The target is an ArpU family transcriptional regulator from Ligilactobacillus, or possibly one domain of it.

Target sequence: METLDFLFDNKEVDEKQTIKNVKKFFDTKYNSLLALTNISTLKAVDYGNTKVNTSPNNSVETIRVRQLQAKEYLKAIHECINSLEPLKAKALTYRLIEHRKVTEIMEITSYEKTRIYDSINEACCEFASILKLATDINLISYKEQ

Starting binder, a 94-residue minibinder: GLGEYFERLDFADAAVEEIAVEFSRRPRLRELAERAEELLGKIRAFRAIMESAVARLRAGGTPEARREVAAVFREQIDRYERTYREILEAAARS

Here is the predicted structure of the unmutated complex.
């Protein structure tokens, strides 16, 4: 006698929305993480700068903590990408990180357009699944029942 | 439990490293050696993910989260082991 519990516990992933979440993540939060790690310590306020800290979020210690946290997130993100099948990792990187046109990706990889789009979509879903395991970032959406 | 997946991945790491070295010594197998090196990199990247996932489960994982983690571990390790076998089969045909 099967119960409805196994059906109810098997929520179906909304792949289209999950793909959108991943694309938005790379367009927004990922770029913010990169920006935090790219702040030069020569431009970070402390050398020769006598500015009094008027905001808790502008202290040198706060900036350095945020930079360390951003580096840890980026390391995990890149490990998740690097664990994917080669074409999936490349297609995701070229399209969502480097923002190359699909025609350029086709030339670099020697694959047809449909294969590239399928690889990007599959990479997004697999990336979201793996990222959820390793971090507190959950990009997966589920269909309503 | 999850320790068995670490053992499987560690065996895969050793096996793939061995053929990456062995095949790199043979010009006819150079492309397969490169595929083995690429697979080795993926195995090692996923090992880091496995360590992070286990740490998060120990910090407050539910039985449901543990089953989800195990399922993903199994699926990815199965893929790496399958790729290893494909490289061996291709080498045998060379």
């Amino acid at each position: 006698m099967e119960t409805l519990d196994f059906l109810f516990d098997n929520k179906e992933v909304d792949e289209k929305q999950t793909i959108k979440n991943v694309k938005k993540f790379f367009d927004t939060k990922y770029n913010s993480l990169l920006a935090l790690t790219n702040i030069s310590t020569l431009k970070a306020v402390d050398y020769g700068n006598t500015k009094v800290n008027t905001s808790p979020n502008n202290s040198v210690e706060t900036i350095r903590v945020r930079q360390l946290q951003a580096k840890e997130y980026l390391k995990a993100i890149h490990e998740c990408i690097n664990s994917l099948e080669p074409l999936k990792a490349k297609a995701l990187t070229y399209r969502l990180i480097e923002h190359r046109k699909v025609t350029e990706i086709m030339e670099i990889t020697s694959y047809e357009k449909t294969r590239i789009y399928d690889s990007i979509n599959e990479a997004c879903c697999e990336f979201a699944s793996i990222l959820k395991l390793a971090t507190d970032i959950n990009l997966i959406s589920y269909k309503e029942q | 439990g999850l320790g068995e997946y670490f053992e499987r991945l560690d065996f895969a790491d050793a096996a793939v490293e061995e053929i990456a070295v062995e095949f790199s010594r043979r010009p006819r197998l150079r492309e397969l050696a490169e595929r083995a090196e690429e697979l080795l990199g993926k195995i090692r990247a996923f090992r880091a993910i496995m360590e992070s996932a286990v740490a998060r489960l120990r910090a407050g994982g539910t039985p449901e989260a543990r089953r989800e983690v195990a399922a993903v571990f199994r699926e990815q390790i199965d893929r790496y082991e399958r790729t290893y076998r494909e490289i061996l089969e291709a080498a045998a045909r060379s």

The site comprises two largely helical stretches of the target, E72 to K90 and E126 to D136, with loop residues at L84, E85, T135 and D136. The binder faces it with helix 2, which includes positions 38 to 56, and helix 3, which includes positions 64 to 80. All structures and binding effects here are computed, not measured. Each variant is compared with its parent, the best design so far.

## Variant 1: E68G

Binder E68, on helix 3, forms a salt bridge with target K132. The model's output for E68G is impaired binding, so the parent stays. The variant cannot be placed reliably, but glycine probably costs both the charge pair and some helix stability.

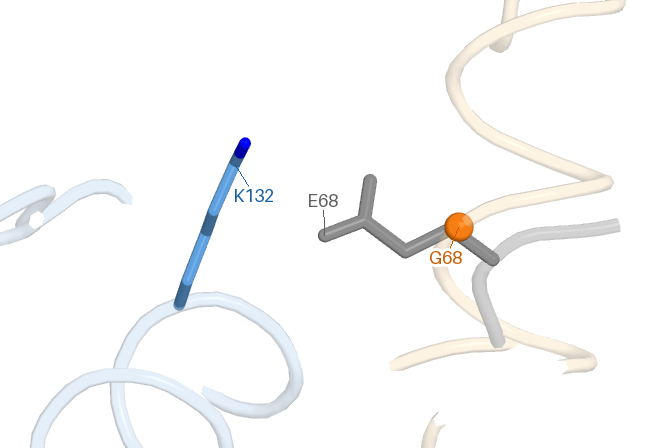
E68G beside target K132, with the old side chain in gray, the new in orange and target residues in blue. Throughout, dashed lines are the polar contacts of just the one model drawn; the text counts only contacts that most of the models share.

## Variant 2: F46W/F73I

Binder F46 rests against target S83, and binder F73 against target L133. The model says F46W/F73I greatly weakens the interface, and both phenylalanines stay. No dependable binding arrangement emerges. Tryptophan may crowd its surroundings or isoleucine may leave a gap, but their effects cannot be separated.

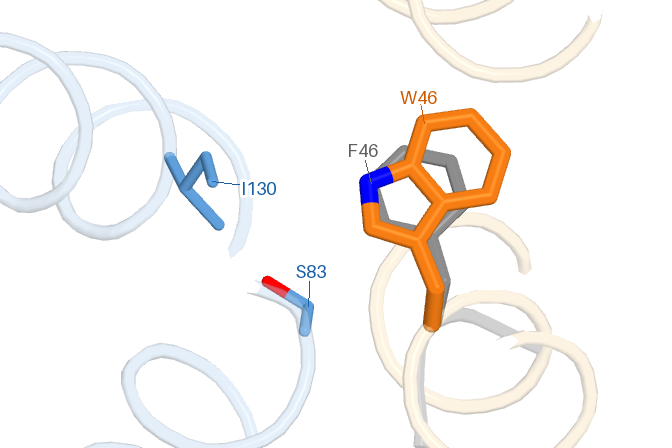
F46W with target S83 and I130.

## Variant 3: R56L

Binder R56 hydrogen-bonds to the backbone of target L133 and T135 and lies along A134 to D136. Swapping in R56L is predicted to leave a much weaker binder, so arginine is retained. The new contacts are uncertain, but a leucine side chain cannot donate hydrogen bonds, which likely releases this end of the site.

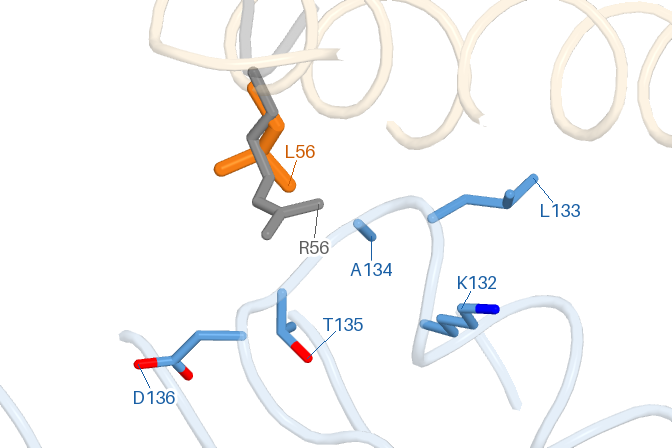
R56L laid onto the parent's pose, with target K132 to D136.

## Variant 4: I49V

Binder I49 sits between the two target stretches, touching E79, C80 and I130. Computed against the parent, I49V is strongly positive for binding and is carried forward. Valine touches the same three residues, and binder A48 now reaches target E79. Removing one carbon may let helix 2 settle closer.

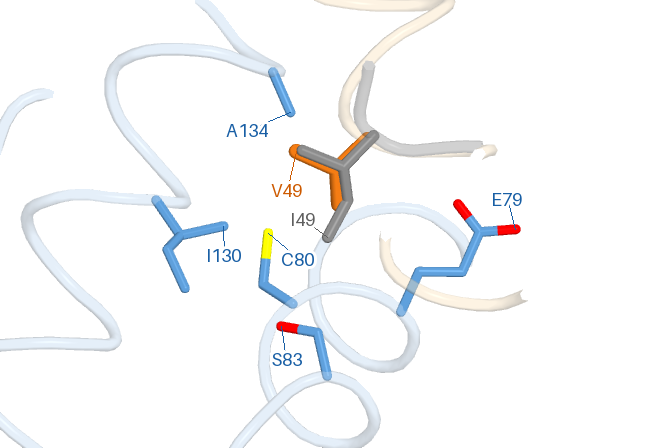
I49V among target E79, C80, S83, I130 and A134.

## Variant 5: V49F/R56H

Binder V49 occupies that central spot, while R56 lies along target A134 to D136 and bonds to the T135 backbone. The predicted affinity of V49F/R56H is severely compromised, and the parent stands. The model settles on no clear complex. Phenylalanine may be too bulky and histidine too short, and either could account for the loss.

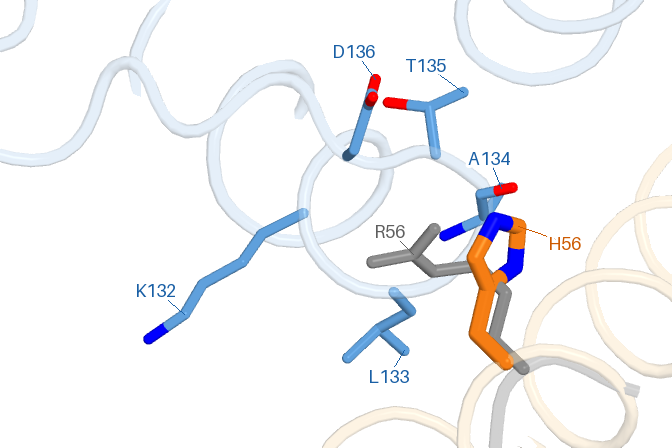
R56H superimposed on the parent's pose, with target K132 to D136.

## Variant 6: S52R

Binder S52, on helix 2, touches only target A134. In short, S52R pushes predicted binding sharply upward, and this variant becomes the parent. Arginine keeps that contact, adds target A76 and forms salt bridges with target E72 and E79, despite the nearby positive K75. Wider surface coverage, charge pairing or both could supply the gain.

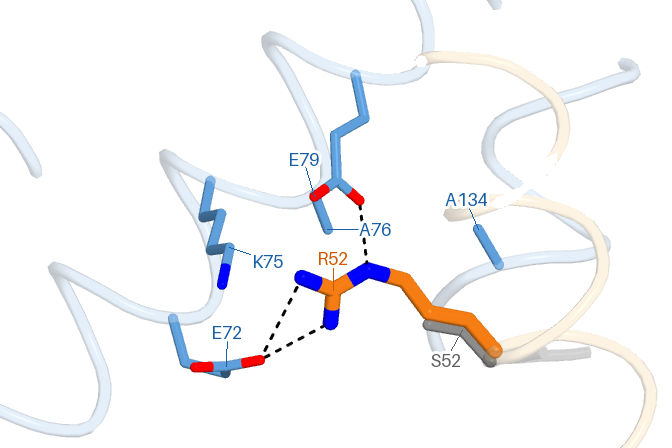
S52R with target E72, K75, A76, E79 and A134.

## Variant 7: R79E

Binder R79, on helix 3, pairs with target E126 and lies near target K88. For R79E the model returns greatly impaired binding, so arginine stays. The glutamate finds no lasting partner, binder K42 loses its hydrogen bonds to the target backbone, and binder Q76 leaves target I130. Repulsion from E126 plausibly shifts the binder.

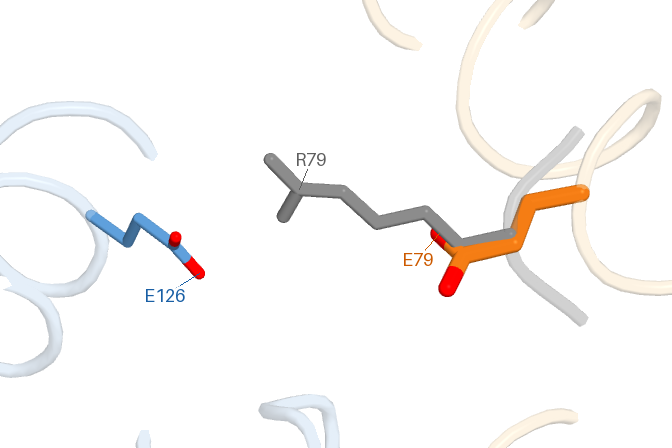
R79E with target E126.

## Variant 8: A45K/V49Y

Binder A45 lies against target N82 and S83, one helical turn from V49, which meets target E79, C80 and I130. According to the model, A45K/V49Y weakens the interface severely, and neither replacement is kept. No reliable placement is found. Two large side chains probably hold helix 2 away from the target, though one might suffice.

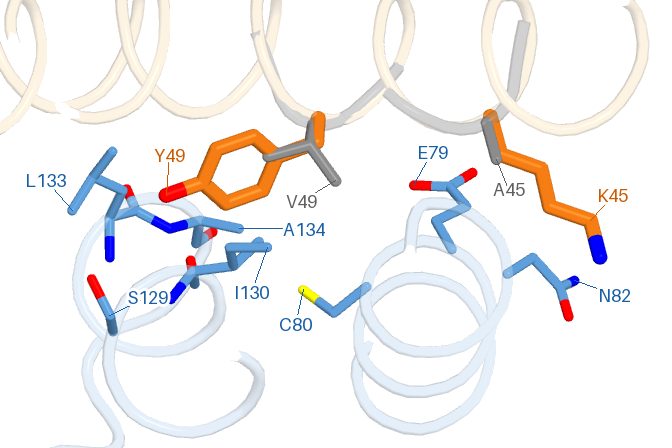
A45K/V49Y laid onto the parent's pose, with target residues including E79, C80, N82 and I130.

## Variant 9: K42R/R52Y

Binder K42 hydrogen-bonds to the backbone of target N82 and L84, while R52 pairs with target E72 and E79. Introducing K42R/R52Y is expected to leave a roughly equal binder, so the parent is unchanged. R42 keeps the bond to L84, and Y52 covers target A76 and A134 without salt bridges. A broad ring may substitute for charge at 52, although compensation by R42 is possible.

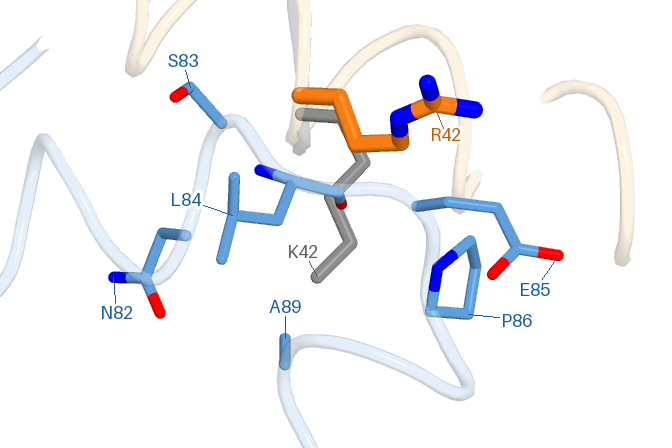
K42R with target N82 to P86 and A89.

## Variant 10: K42R/Q76N

Binder K42 lies along target N82, S83, L84 and P86, and binder Q76 touches target I130. The computed comparison of K42R/Q76N with the parent is essentially flat, and the parent stays. R42 now touches only target E85 and P86, and N76 has no regular partner. Binder F73 leaves target L133, while binder R79 parts from both target E126 and K88. The contacts do not explain why these losses cost so little.

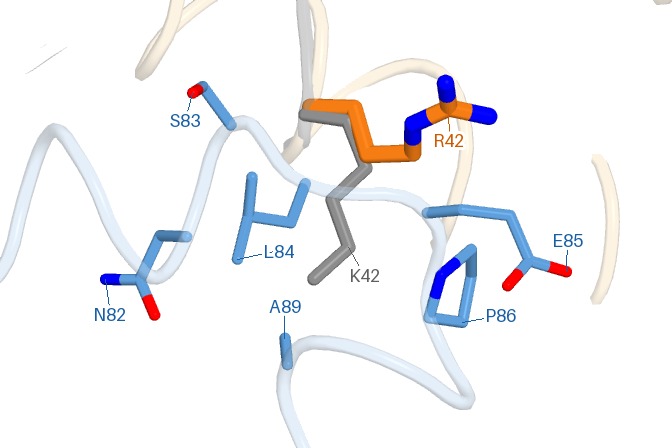
K42R in this variant, beside target N82 to P86 and A89.

## Variant 11: R52L

Binder R52 covers target A76 and A134 in addition to making its salt bridges. Predicted affinity for R52L is compromised, so arginine remains. Leucine touches both alanines, but the salt bridges disappear, as do binder K42's bonds to the target backbone. Since tyrosine was tolerated without a charge, leucine may simply offer too little reach or flat surface.

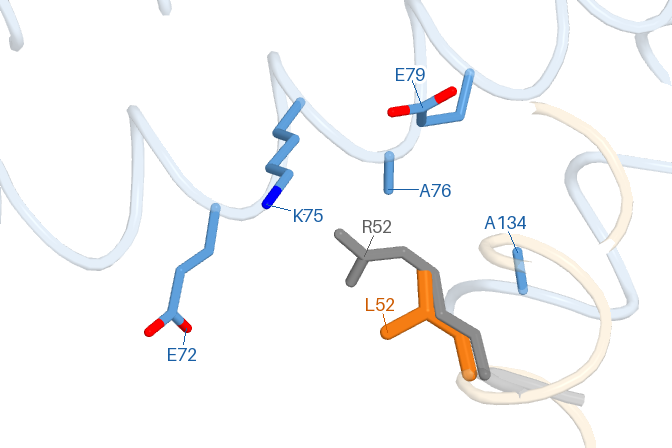
R52L with target E72, K75, A76, E79 and A134.

## Variant 12: E64N/R79H

Binder E64 only grazes target D9, whereas binder R79 pairs with target E126. Overall, E64N/R79H moves modelled binding downward and is set aside. N64 holds no contact, H79 rests on target E85, and binder F73 and Q76 lose target L133 and I130. Position 79 is the likelier cause, though it is not isolated here.

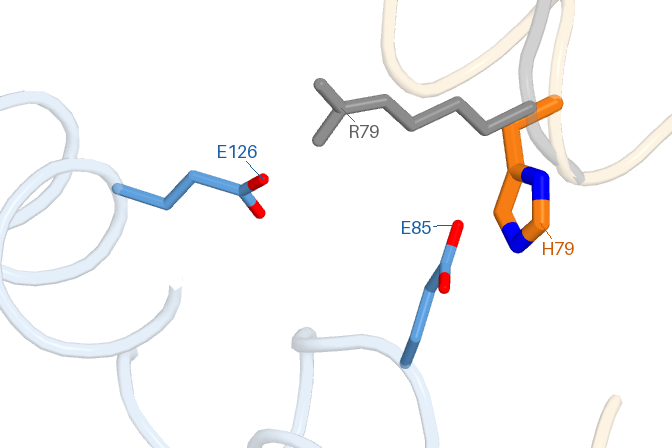
R79H with target E85 and E126.

## Variant 13: A45H/E64R

Binder A45 fits against target N82 and S83, and binder E64 is at the fringe, near target D9. The model reports impaired binding for A45H/E64R, and the parent stands. Both new residues keep the old partners, so the contacts give no clear explanation. Histidine may fit less comfortably than alanine, but the charge reversal could also contribute.

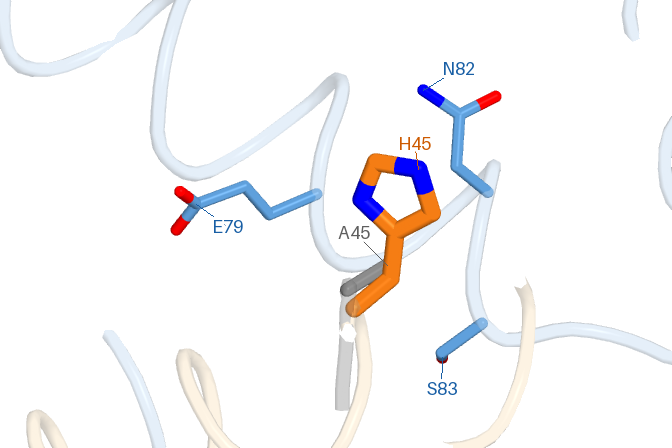
A45H with target E79, N82 and S83.

## Variant 14: R67M

Binder R67, on helix 3, makes no persistent contact with the target. The model says R67M leaves the interface about as strong as before, and it is not adopted. Methionine finds no partner either, suggesting that this position lies outside the working interface.

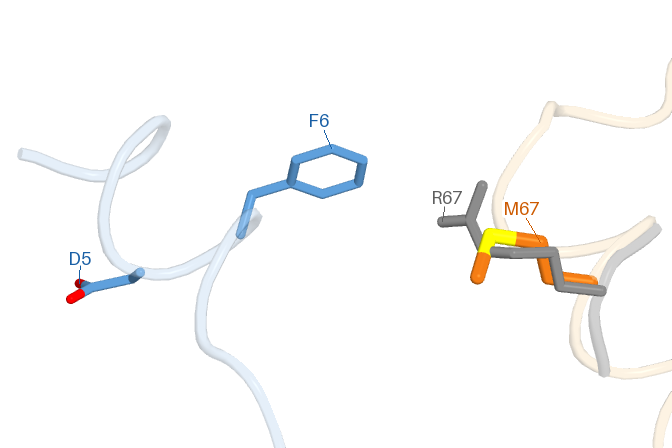
R67M with target D5 and F6.

## Variant 15: E38R

Binder E38, on helix 2, rests on target P86 and forms a salt bridge with target K90. Swapping in E38R is predicted to give a far weaker binder, so glutamate stays. Arginine makes no stable contact, and binder Q76 loses target I130. Attraction to K90 has probably turned into repulsion.

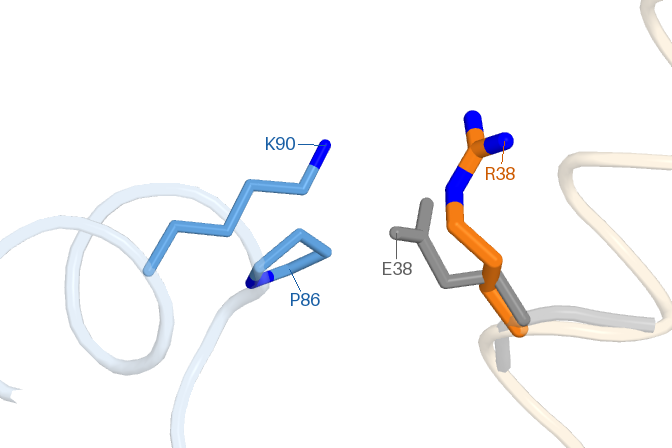
E38R with target P86 and K90.

## Variant 16: K42Q/V69T

Binder K42 bonds to the backbone of target N82 and L84, and binder V69 touches target L133. Computed against the parent, K42Q/V69T is positive for binding, and both replacements are carried forward. Q42 lies against target S83, L84 and P86 without those hydrogen bonds, and T69 still meets L133. The contacts reveal no obvious source for the gain, and neither replacement can be credited alone.

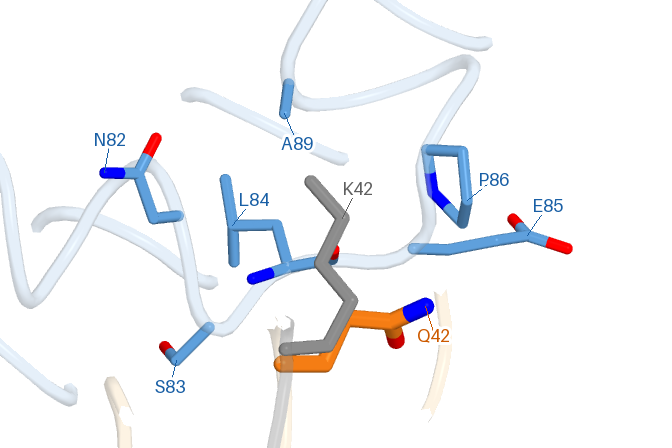
K42Q with target N82 to P86 and A89.

## Variant 17: R52F

Binder R52 still bridges to target E72 and E79 while covering A76 and A134. The predicted affinity of R52F is essentially unaltered, and the parent is kept. Phenylalanine lies against target K75, A76 and A134, and binder R56 gains contact with target D136. This single replacement indicates that the salt bridges are dispensable, perhaps because ring packing and relief of repulsion from K75 offset them.

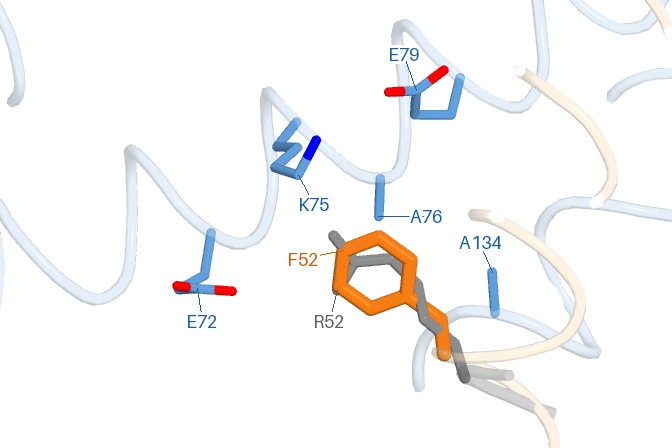
R52F with target E72, K75, A76, E79 and A134.

## Variant 18: E38L/Q42H

Binder E38 engages target P86 and K90, and binder Q42 touches target S83, L84 and P86. On balance, E38L/Q42H pushes predicted binding downward, leaving the parent in place. L38 loses hold of the target, while H42 touches P86 and bonds to the backbone of target N82 and L84. Loss of the K90 salt bridge is a plausible cause, consistent with E38R, but histidine may share responsibility.

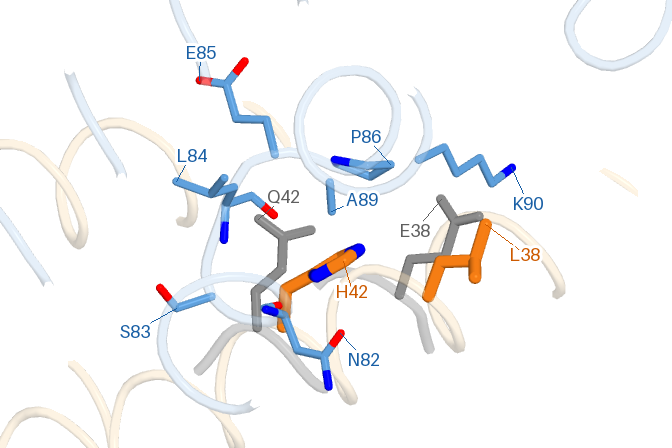
E38L/Q42H with target N82 to P86, A89 and K90.

## What the predictions favor

The best design carries K42Q/I49V/S52R/V69T. It is predicted to bind far better than the start, with a confidently modelled interface.

Final sequence: GLGEYFERLDFADAAVEEIAVEFSRRPRLRELAERAEELLGQIRAFRAVMERAVARLRAGGTPEARRETAAVFREQIDRYERTYREILEAAARS

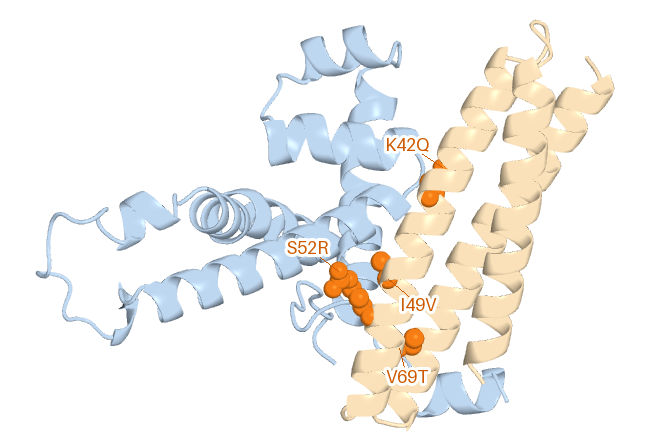
The final complex, with the target in pale blue, the binder in pale orange and side chains that differ from the start as orange spheres.

The predictions favor compact side chains at the center of helix 2: valine at binder position 49, against target E79, C80 and I130, and probably alanine at 45. Binder position 52 benefits from a long or broad side chain over target A76 and A134, with arginine or an aromatic ring preferred to serine or leucine. Position 42 is more permissive, and the best result pairs glutamine there with threonine at 69.

Around this center, the model favors polar anchors: binder R56 on the backbone around target T135, binder E38 opposite target K90, and binder E68 opposite target K132. Arginine is also preferred at binder position 79, near target E126, although one variant loses that salt bridge without penalty. The changes to avoid are charge reversal at binder positions 38 or 79, glycine at 68 and a shorter side chain at 56. Added bulk at 45, 46 or 49 also appears unfavorable, though that evidence comes only from paired replacements.